# Reading a nanobody interface on an archaeal deaminase

A glutamate projects from a helix of the target, beside a patch of mostly nonpolar side chains. The target is a deaminase, or possibly one domain of it, from an unclassified Candidatus Bathyarchaeota archaeon, and the binder is a nanobody.

Target sequence: MSTVRKETIGKGKVLSKATVLGNLIFISGIGPHDPKTGKQVEGGIREQTKAVMDLMKAALEEAGSSLENVLKCTVFLTDMNNYSEMNEVYSSYFKVPPARTCVQVSKLPRPEEDVMIEIDAIAQSSTHGQP

Starting nanobody: QLQLVESGGGLVQAGGSMRLSCAASRNIDFVVMGWHRQAPGKQRELVAKIAYRRITYADSVKGRFTISRDNTKNTVYLQMNSLKVEDTAVYYCAAKRFLGAETYWGQGTQVTVSS

Structure prediction before any mutation:
């Protein structure tokens, strides 16, 4: 077996929650939902950033990676005035920050639920008992 | 309704082998599947799990137990070799979806190792 093929994790009808090619892991955009209830967390940008980063950490670990193995994040904000508060929470999750793009967008999915932030990531695998 | 169904438990002599199976009743993409056990008077403990490509074993079973998963089915197996009396427990299958809030549990299957 010598061919590297795309794998999916959490395959759904419209998207997969993650895809993998070799040691590269692509995490779909994560919004600030409470995994217990499925609803968006209450609160402003600090609470929402924490929810997203906690979910990102869990997603990476479940996909065989970790926050220290993130190569790139893309941060989508609905209001760039939230940039500094978002950064204060975001930066606490990294010893060495990954590459990043942060942009303002007009809307994120579920705008009626006051979603302020979404983040996606590209990471490398942290585990590799490979032959 | 989603169910995890264990099979393969029973009575075995020390030094013997036994294979447990667990299958999901629906085709759901679980990222974690594994086995826990609970001996009388003790807390439930992890035995082995497959989390995507990572396999984890409890120290007490390393080298004796092997977990595997059928890539085409929602089925996980536990091969138990060199069984000891202290392996006696109810064995529970567990599964979790990627970023899921819930761990799904089977009803348990009794493994009894006699000396």
């Amino acid at each position: 077996m010598s061919t590297v093929r795309k794998e999916t994790i959490g395959k759904g009808k419209v998207l997969s929650k993650a895809t993998v090619l070799g040691n590269l892991i692509f995490i779909s955009g994560i919004g600030p939902h409470d995994p217990k209830t499925g609803k968006q967390v209450e609160g402003g940008i600090r609470e929402q950033t924490k929810a997203v980063m906690d979910l990102m950490k869990a997603a990476l670990e479940e996909a065989g990676s970790s926050l220290e193995n993130v190569l790139k994040c893309t941060v989508f904000l609905t209001d760039m005035n939230n940039y500094s508060e978002m950064n204060e929470v975001y930066s606490s999750y990294f010893k060495v920050p990954p590459a990043r793009t942060c942009v303002q967008v007009s809307k994120l999915p579920r705008p009626e639920e006051d979603v302020m932030i979404e983040i996606d990531a590209i990471a490398q695998s942290s585990t590799h008992g490979q032959p | 309704q989603l169910q995890l169904v264990e099979s393969g438990g029973g009575l075995v002599q020390a030094g013997g082998s036994m294979r447990l199976s667990c299958a999901a009743s629906r085709n759901i993409d679980f990222v974690v599947m594994g086995w826990h056990r609970q001996a009388p008077g003790k807390q439930r403990e992890l035995v082995a799990k497959i989390a995507y490509r990572r396999i984890t074993y409890a120290d007490s079973v390393k080298g004796r137990f092997t977990i595997s998963r059928d890539n085409t089915k929602n089925t996980v197996y536990l091969q138990m070799n060199s069984l000891k009396v202290e392996d006696t427990a109810v064995y529970y299958c567990a599964a979790k979806r990627f970023l899921g809030a819930e761990t799904y549990w089977g009803q348990g299957t009794q493994v009894t190792v006699s000396s």

Every structure and outcome here is a computational prediction, untested by experiment. Numbering runs sequentially along each chain and follows no antibody scheme.

That glutamate is E62. In the starting design, the binder's CDR3 loop meets it through K96, F98 and L99, while CDR2 reaches target E7 and CDR1 lies along target I9, G10 and K11. Each variant is made from the current lead, the best design so far, and compared with it.

## The CDR loops across helix and strands

What happens with L99K, which puts a positive charge in the binder's CDR3?

Prediction: The modelled interface deteriorates sharply. L99 rests against target A58 and A59, and its backbone hydrogen-bonds to E62. With lysine, the nanobody has no reliable placement. Two alanines offer nothing to compensate a charge, so the likely cost is drawing lysine out of water onto a nonpolar surface.

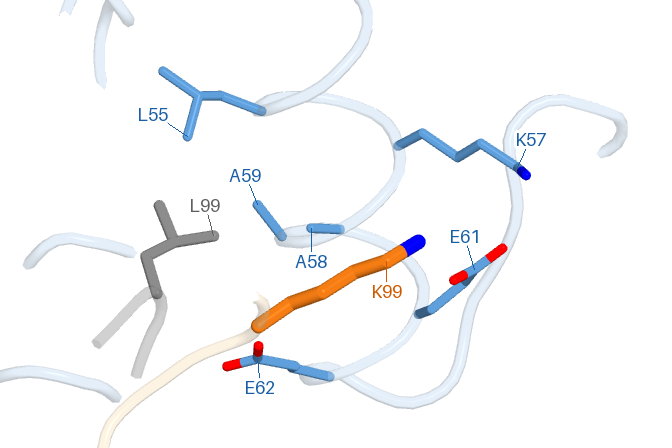
L99K laid onto the earlier pose, with the old side chain gray, the new one orange, and target residues including A58, A59 and E62 blue. Throughout, dashed lines are the polar contacts of just the one model drawn; the text follows the consensus of the predictions, so the two can differ.

How does a negative charge fare two positions along, in A101E?

Prediction: This variant is far less likely to bind, by the model. The binder's small A101 fits against target P35 and K36. Glutamate could in principle pair with that lysine, but no dependable arrangement emerges, perhaps because the longer, charged side chain lacks room.

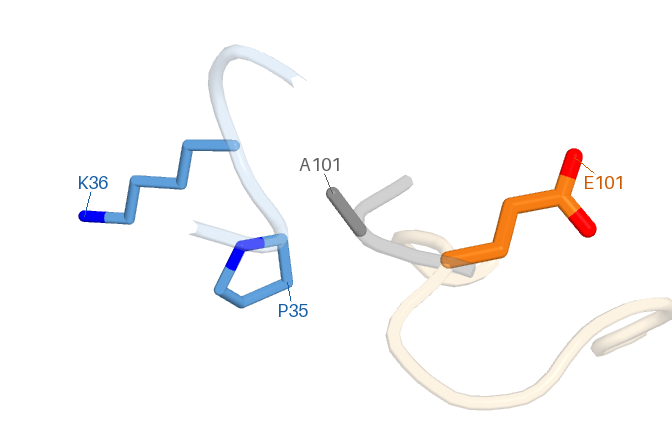
A101E beside target P35 and K36.

Over in CDR1, what does D29V do?

Prediction: It is expected to reduce affinity greatly. The binder's D29 hydrogen-bonds to the backbone of target loop residues G10 and K11. Valine's side chain cannot form such bonds, which may be why the nanobody's position becomes uncertain.

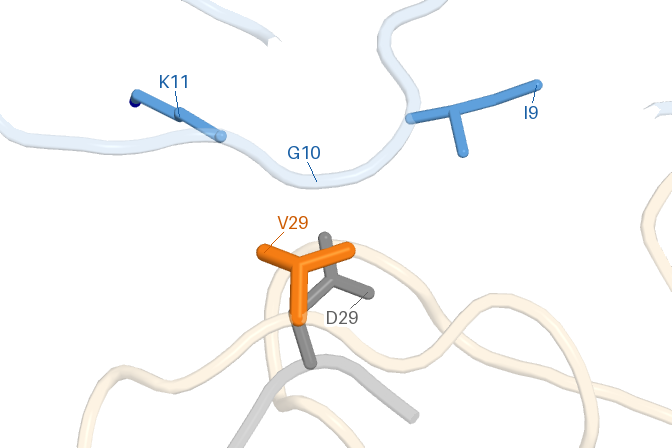
D29V near target I9, G10 and K11.

Does a single added hydroxyl matter, as in the CDR3 substitution F98Y?

Prediction: It is predicted to destabilize the complex severely. The F98 ring nestles among target I9, K17, A18, A59 and E62, where strands meet helix. The tyrosine variant finds no convincing fit. A pocket this enclosed plausibly has neither space nor a well-placed partner for the hydroxyl.

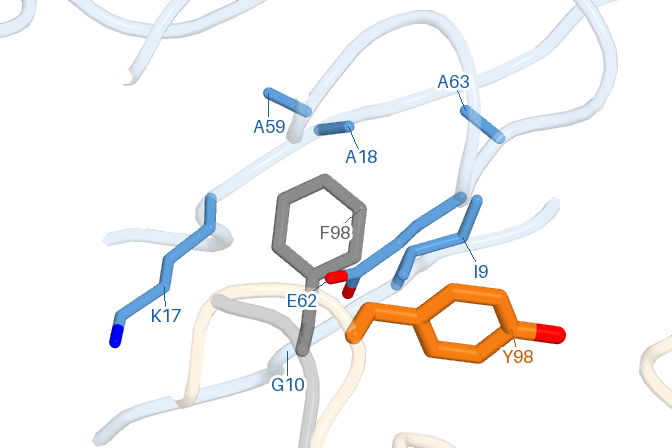
F98Y laid onto the earlier pose, among target residues including I9, K17, A18, A59 and E62.

What if a CDR2 ring gives way to an amide, in Y52Q?

Prediction: Binding becomes much less likely, by the model. Y52 both hydrogen-bonds to target E7 and lies against I9, V20 and A63. Glutamine can hydrogen-bond too, but lacks the broad ring, and that loss may explain why the complex cannot be modelled with confidence.

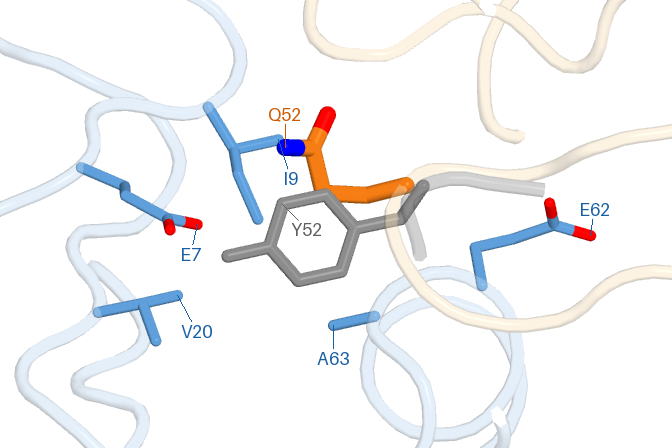
Y52Q with target E7, I9, V20, E62 and A63.

Returning to CDR1, how does an aromatic residue do, in D29Y?

Prediction: The modelled interface deteriorates, though less than with valine. Again there is no trustworthy placement to inspect. Neither replacement offers aspartate's compact carboxylate to the backbone of target G10 and K11, a plausible shared cause. The starting design remains the current lead.

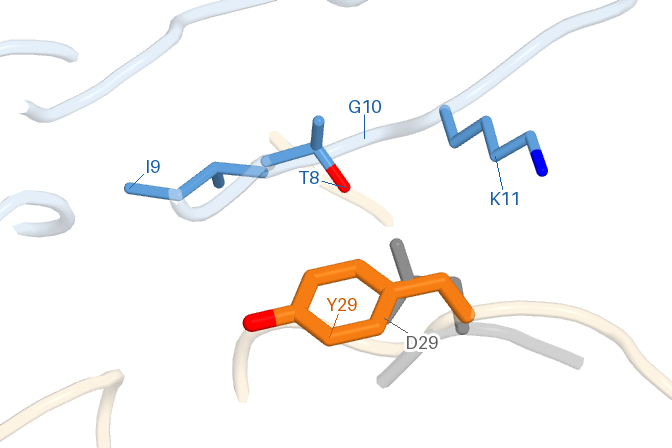
D29Y alongside target T8, I9, G10 and K11.

## Around the target helix

What comes of combining I28V in CDR1 with L99M and G100A in CDR3?

Prediction: The modelled interface improves, and all three substitutions enter the current lead. M99 keeps leucine's contact with target A59 and the backbone hydrogen bond to E62, while trading A58 for K17 and I30. Binder positions 28 and 100 make no lasting target contact before or after. Elsewhere, binder R53 gains a hydrogen bond to the backbone of target G22, and binder D29 loses its bond to K11. Because the substitutions arrive together, none can take the credit alone.

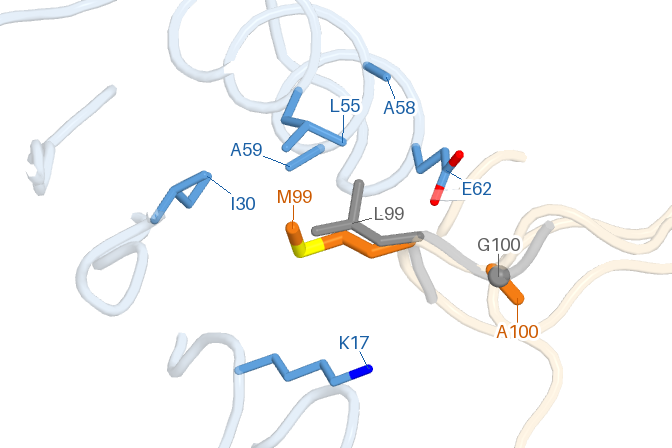
L99M and G100A with target K17, I30, L55, A58, A59 and E62.

And one substitution in each CDR: D29L, Y52R and K96G?

Prediction: Together they are expected to reduce affinity drastically, and the docking is left unresolved. Gone are the aspartate that bonds to target G10, the ring that covers I9, V20 and A63, and the lysine that forms a salt bridge with E62. Any of these losses could contribute.

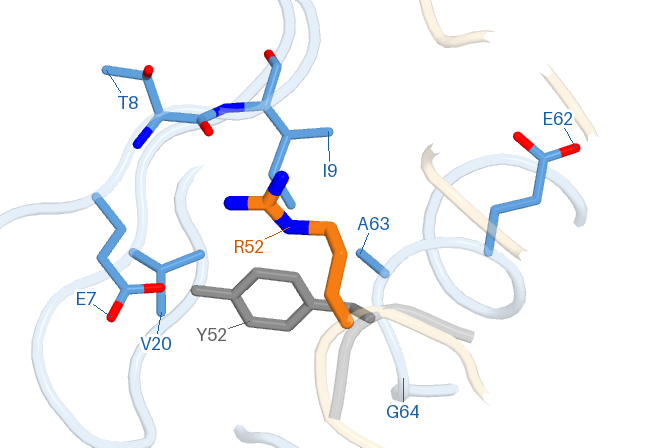
Y52R laid onto the earlier pose, near target residues including E7, I9, V20 and A63.

How does the complex respond to A51S in CDR2, with F98I and M99K in CDR3?

Prediction: The set is predicted to destabilize it strongly. In the current lead, binder A51 touches target E62, F98 fills the pocket between I9 and A59, and M99 meets K17, I30 and A59. The variant has no credible binding geometry. Lysine at 99 is a suspect, given L99K, but the lost ring and the added serine hydroxyl may also matter.

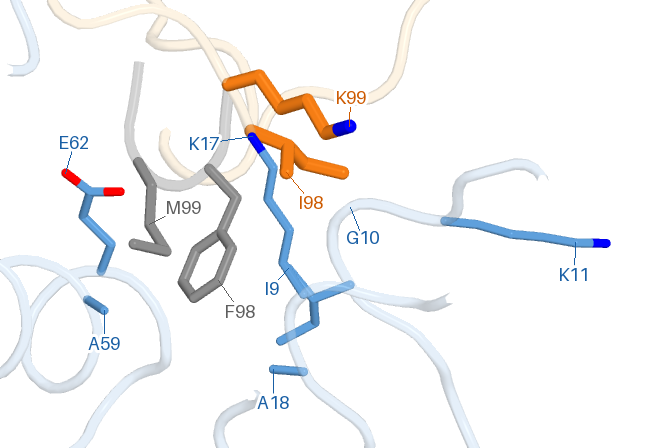
F98I and M99K laid onto the earlier pose, with target residues including I9, K17, A18, A59 and E62.

What about changing the CDR3 lysine alone, with K96N?

Prediction: The nanobody is far less likely to bind, by the model. K96 lies against target E62 and pairs with its charge. Asparagine is shorter and neutral, and with it the binder cannot be placed reliably, suggesting that the salt bridge helps anchor CDR3.

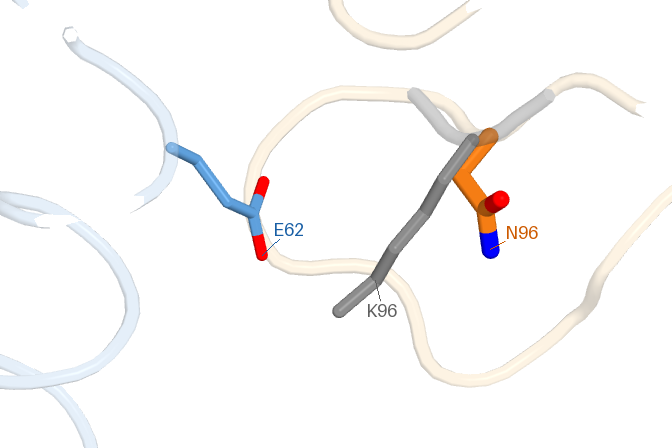
K96N and target E62.

## CDR2 and the rim of the site

What does proline do in CDR2, in I55P?

Prediction: It is predicted to stabilize the complex, and P55 joins the current lead. I55 only grazes target Q130, and proline has no persistent target contact. Binder Y52 gains a backbone-to-backbone hydrogen bond with target E62, while R53 loses its bond to target G22 and A101 its contact with target P35. Proline restricts the backbone and may favor a useful loop shape, although the contacts alone do not settle the cause.

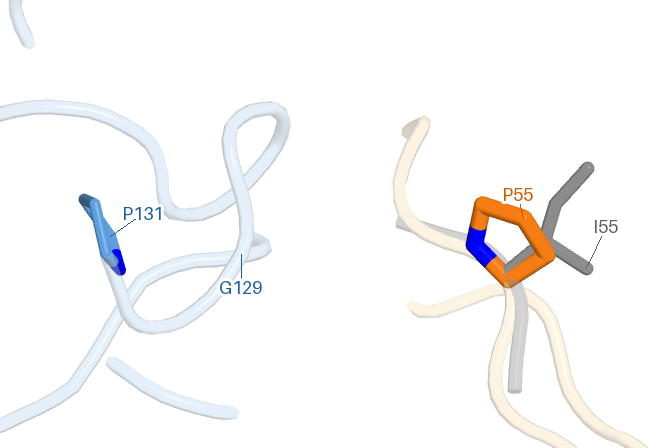
I55P with target G129 and P131.

Suppose a CDR3 charge is reversed, with R97E: what follows?

Prediction: The substitution is expected to reduce affinity. Arginine and glutamate both merely brush target E62, so direct contacts do not explain the result. Longer-range repulsion from E62 is one possibility, and an altered loop shape is another.

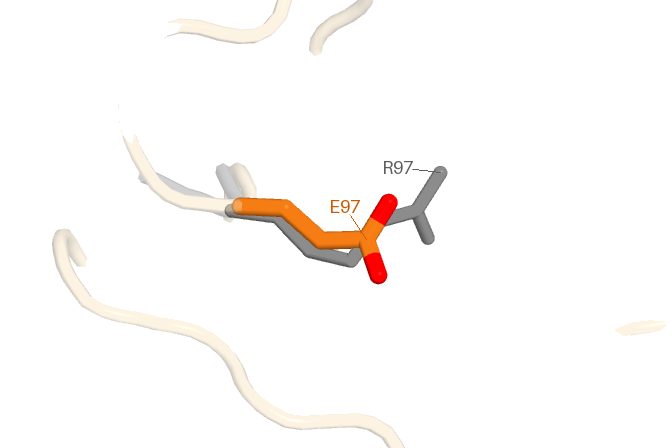
R97E, with no target residue close enough to be drawn.

How does a smaller hydroxyl-bearing residue serve in CDR2, in Y52T?

Prediction: The modelled interface deteriorates greatly. Threonine still hydrogen-bonds to the backbone of target E62 and touches A63, but the bond to E7 and the contacts with I9 and V20 disappear. Taken with Y52Q, this suggests that the position needs tyrosine's ring and reach to span helix and strands.

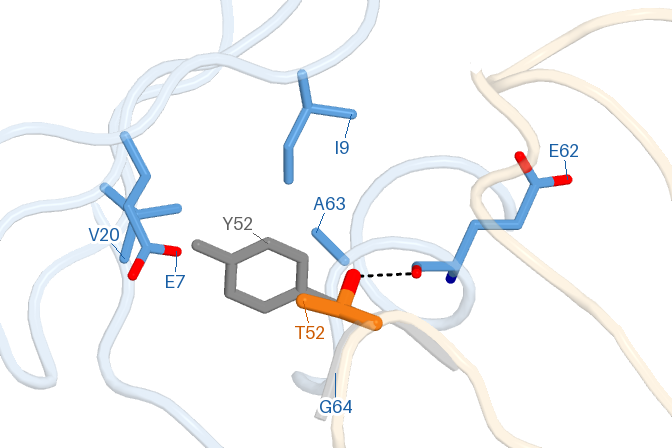
Y52T among target E7, I9, V20, E62, A63 and G64.

What is the effect of shortening a CDR2 arginine to serine, in R54S?

Prediction: Expected affinity is about the same, and the current lead keeps arginine. R54 leans on target loop residues G64 and S126, whereas serine only skims G64. Meanwhile, binder K96 gains packing against target E62. Arginine's charge and length seem to bring little net benefit here.

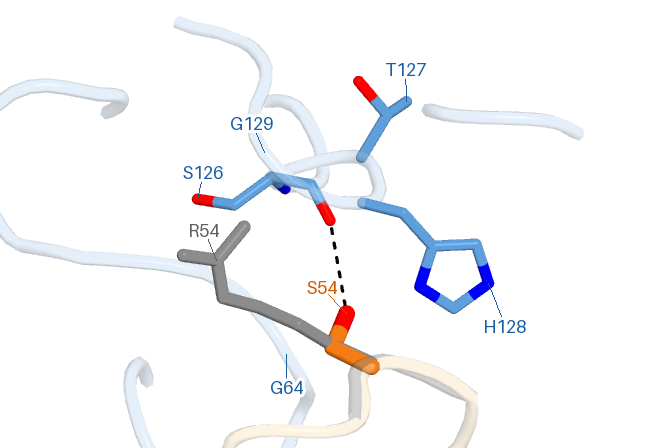
R54S near target G64, S126, T127, H128 and G129.

And leucine at the same position, R54L?

Prediction: This substitution is expected to enhance affinity, and L54 is carried forward. Leucine touches the same target residues as arginine, G64 and S126, so no new partner explains the gain. Perhaps it preserves the packing that serine gives up while avoiding the cost of partly burying a charge.

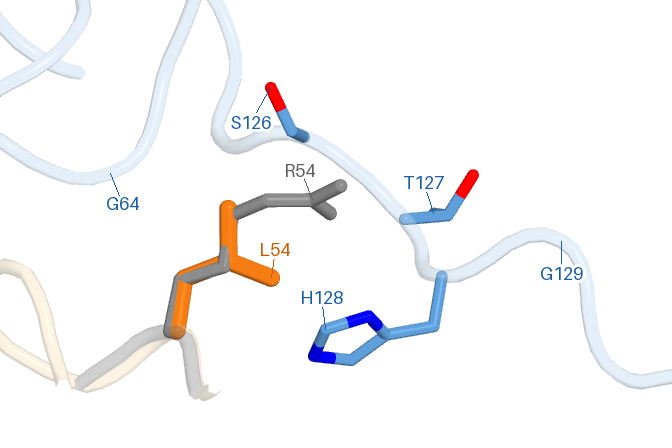
R54L beside target G64 and the stretch from S126 to G129.

## The CDR3 tip and the other loops

Does restoring the original CDR3 leucine, with M99L, make a difference?

Prediction: The variant is about as likely to bind, by the model, and methionine stays in the current lead. M99 now touches target I30 and A59, while leucine touches A58 and A59. Both keep the backbone hydrogen bond to E62. Either nonpolar side chain appears to suit this surface, which cautions against crediting methionine for the earlier gain from three substitutions.

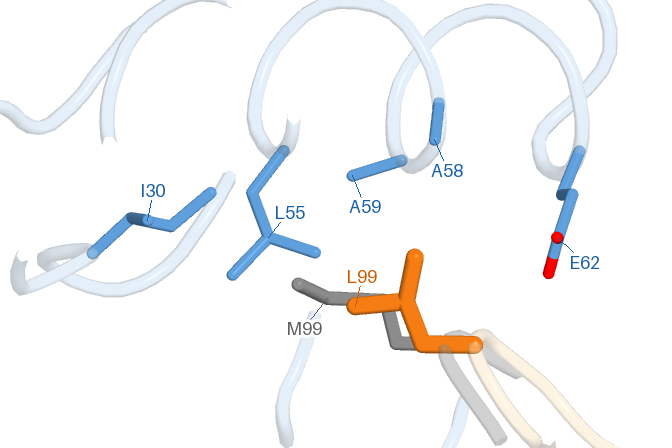
M99L with target I30, L55, A58, A59 and E62.

What if V28I, L54R and M99L restore three starting residues at once?

Prediction: The modelled interface deteriorates, so the current lead stands. Binder position 28 still has no steady partner, position 54 still meets target G64 and S126, and position 99 exchanges target I30 for A58. The single substitutions point to losing L54 as the likeliest cause, though V28I is never tested alone.

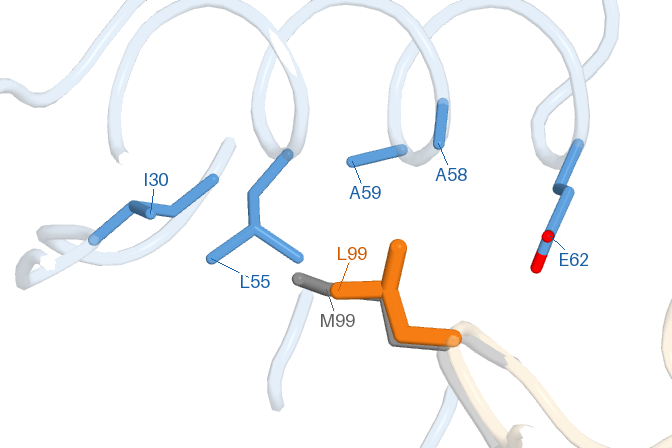
M99L in the combined variant, near target I30, L55, A58, A59 and E62.

## The whole interface

The best design overall carries I28V, R54L, I55P, L99M and G100A. By the model, it is far more likely to bind than the starting nanobody, although confidence in its interface is only moderate.

Final nanobody: QLQLVESGGGLVQAGGSMRLSCAASRNVDFVVMGWHRQAPGKQRELVAKIAYRLPTYADSVKGRFTISRDNTKNTVYLQMNSLKVEDTAVYYCAAKRFMAAETYWGQGTQVTVSS

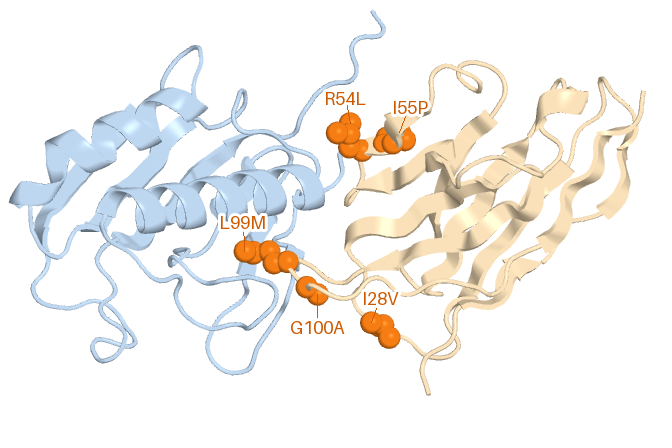
The whole final complex, with the target pale blue, the binder pale orange, and side chains that differ from the start as orange spheres.

So what does this target want from a binder? The predictions favor surrounding target E62, with a salt bridge from binder K96, a hydrogen bond from the backbone at 99, and packing from V31, V32, A51 and F98. They also favor two aromatic residues linking the target's helix to its strands: phenylalanine at 98 in the pocket by target I9, A18 and A59, and tyrosine at 52 across I9, V20 and A63. That tyrosine and binder R53 both engage target E7.

Around this core, the predictions favor methionine or leucine at binder position 99, leucine at 54 and proline at 55, while retaining aspartate at 29 and a small alanine at 101. They argue against lysine at 99, glutamate at 97 or 101, a hydroxyl on the ring at 98, loss of the ring at 52, and a short, neutral residue in place of K96.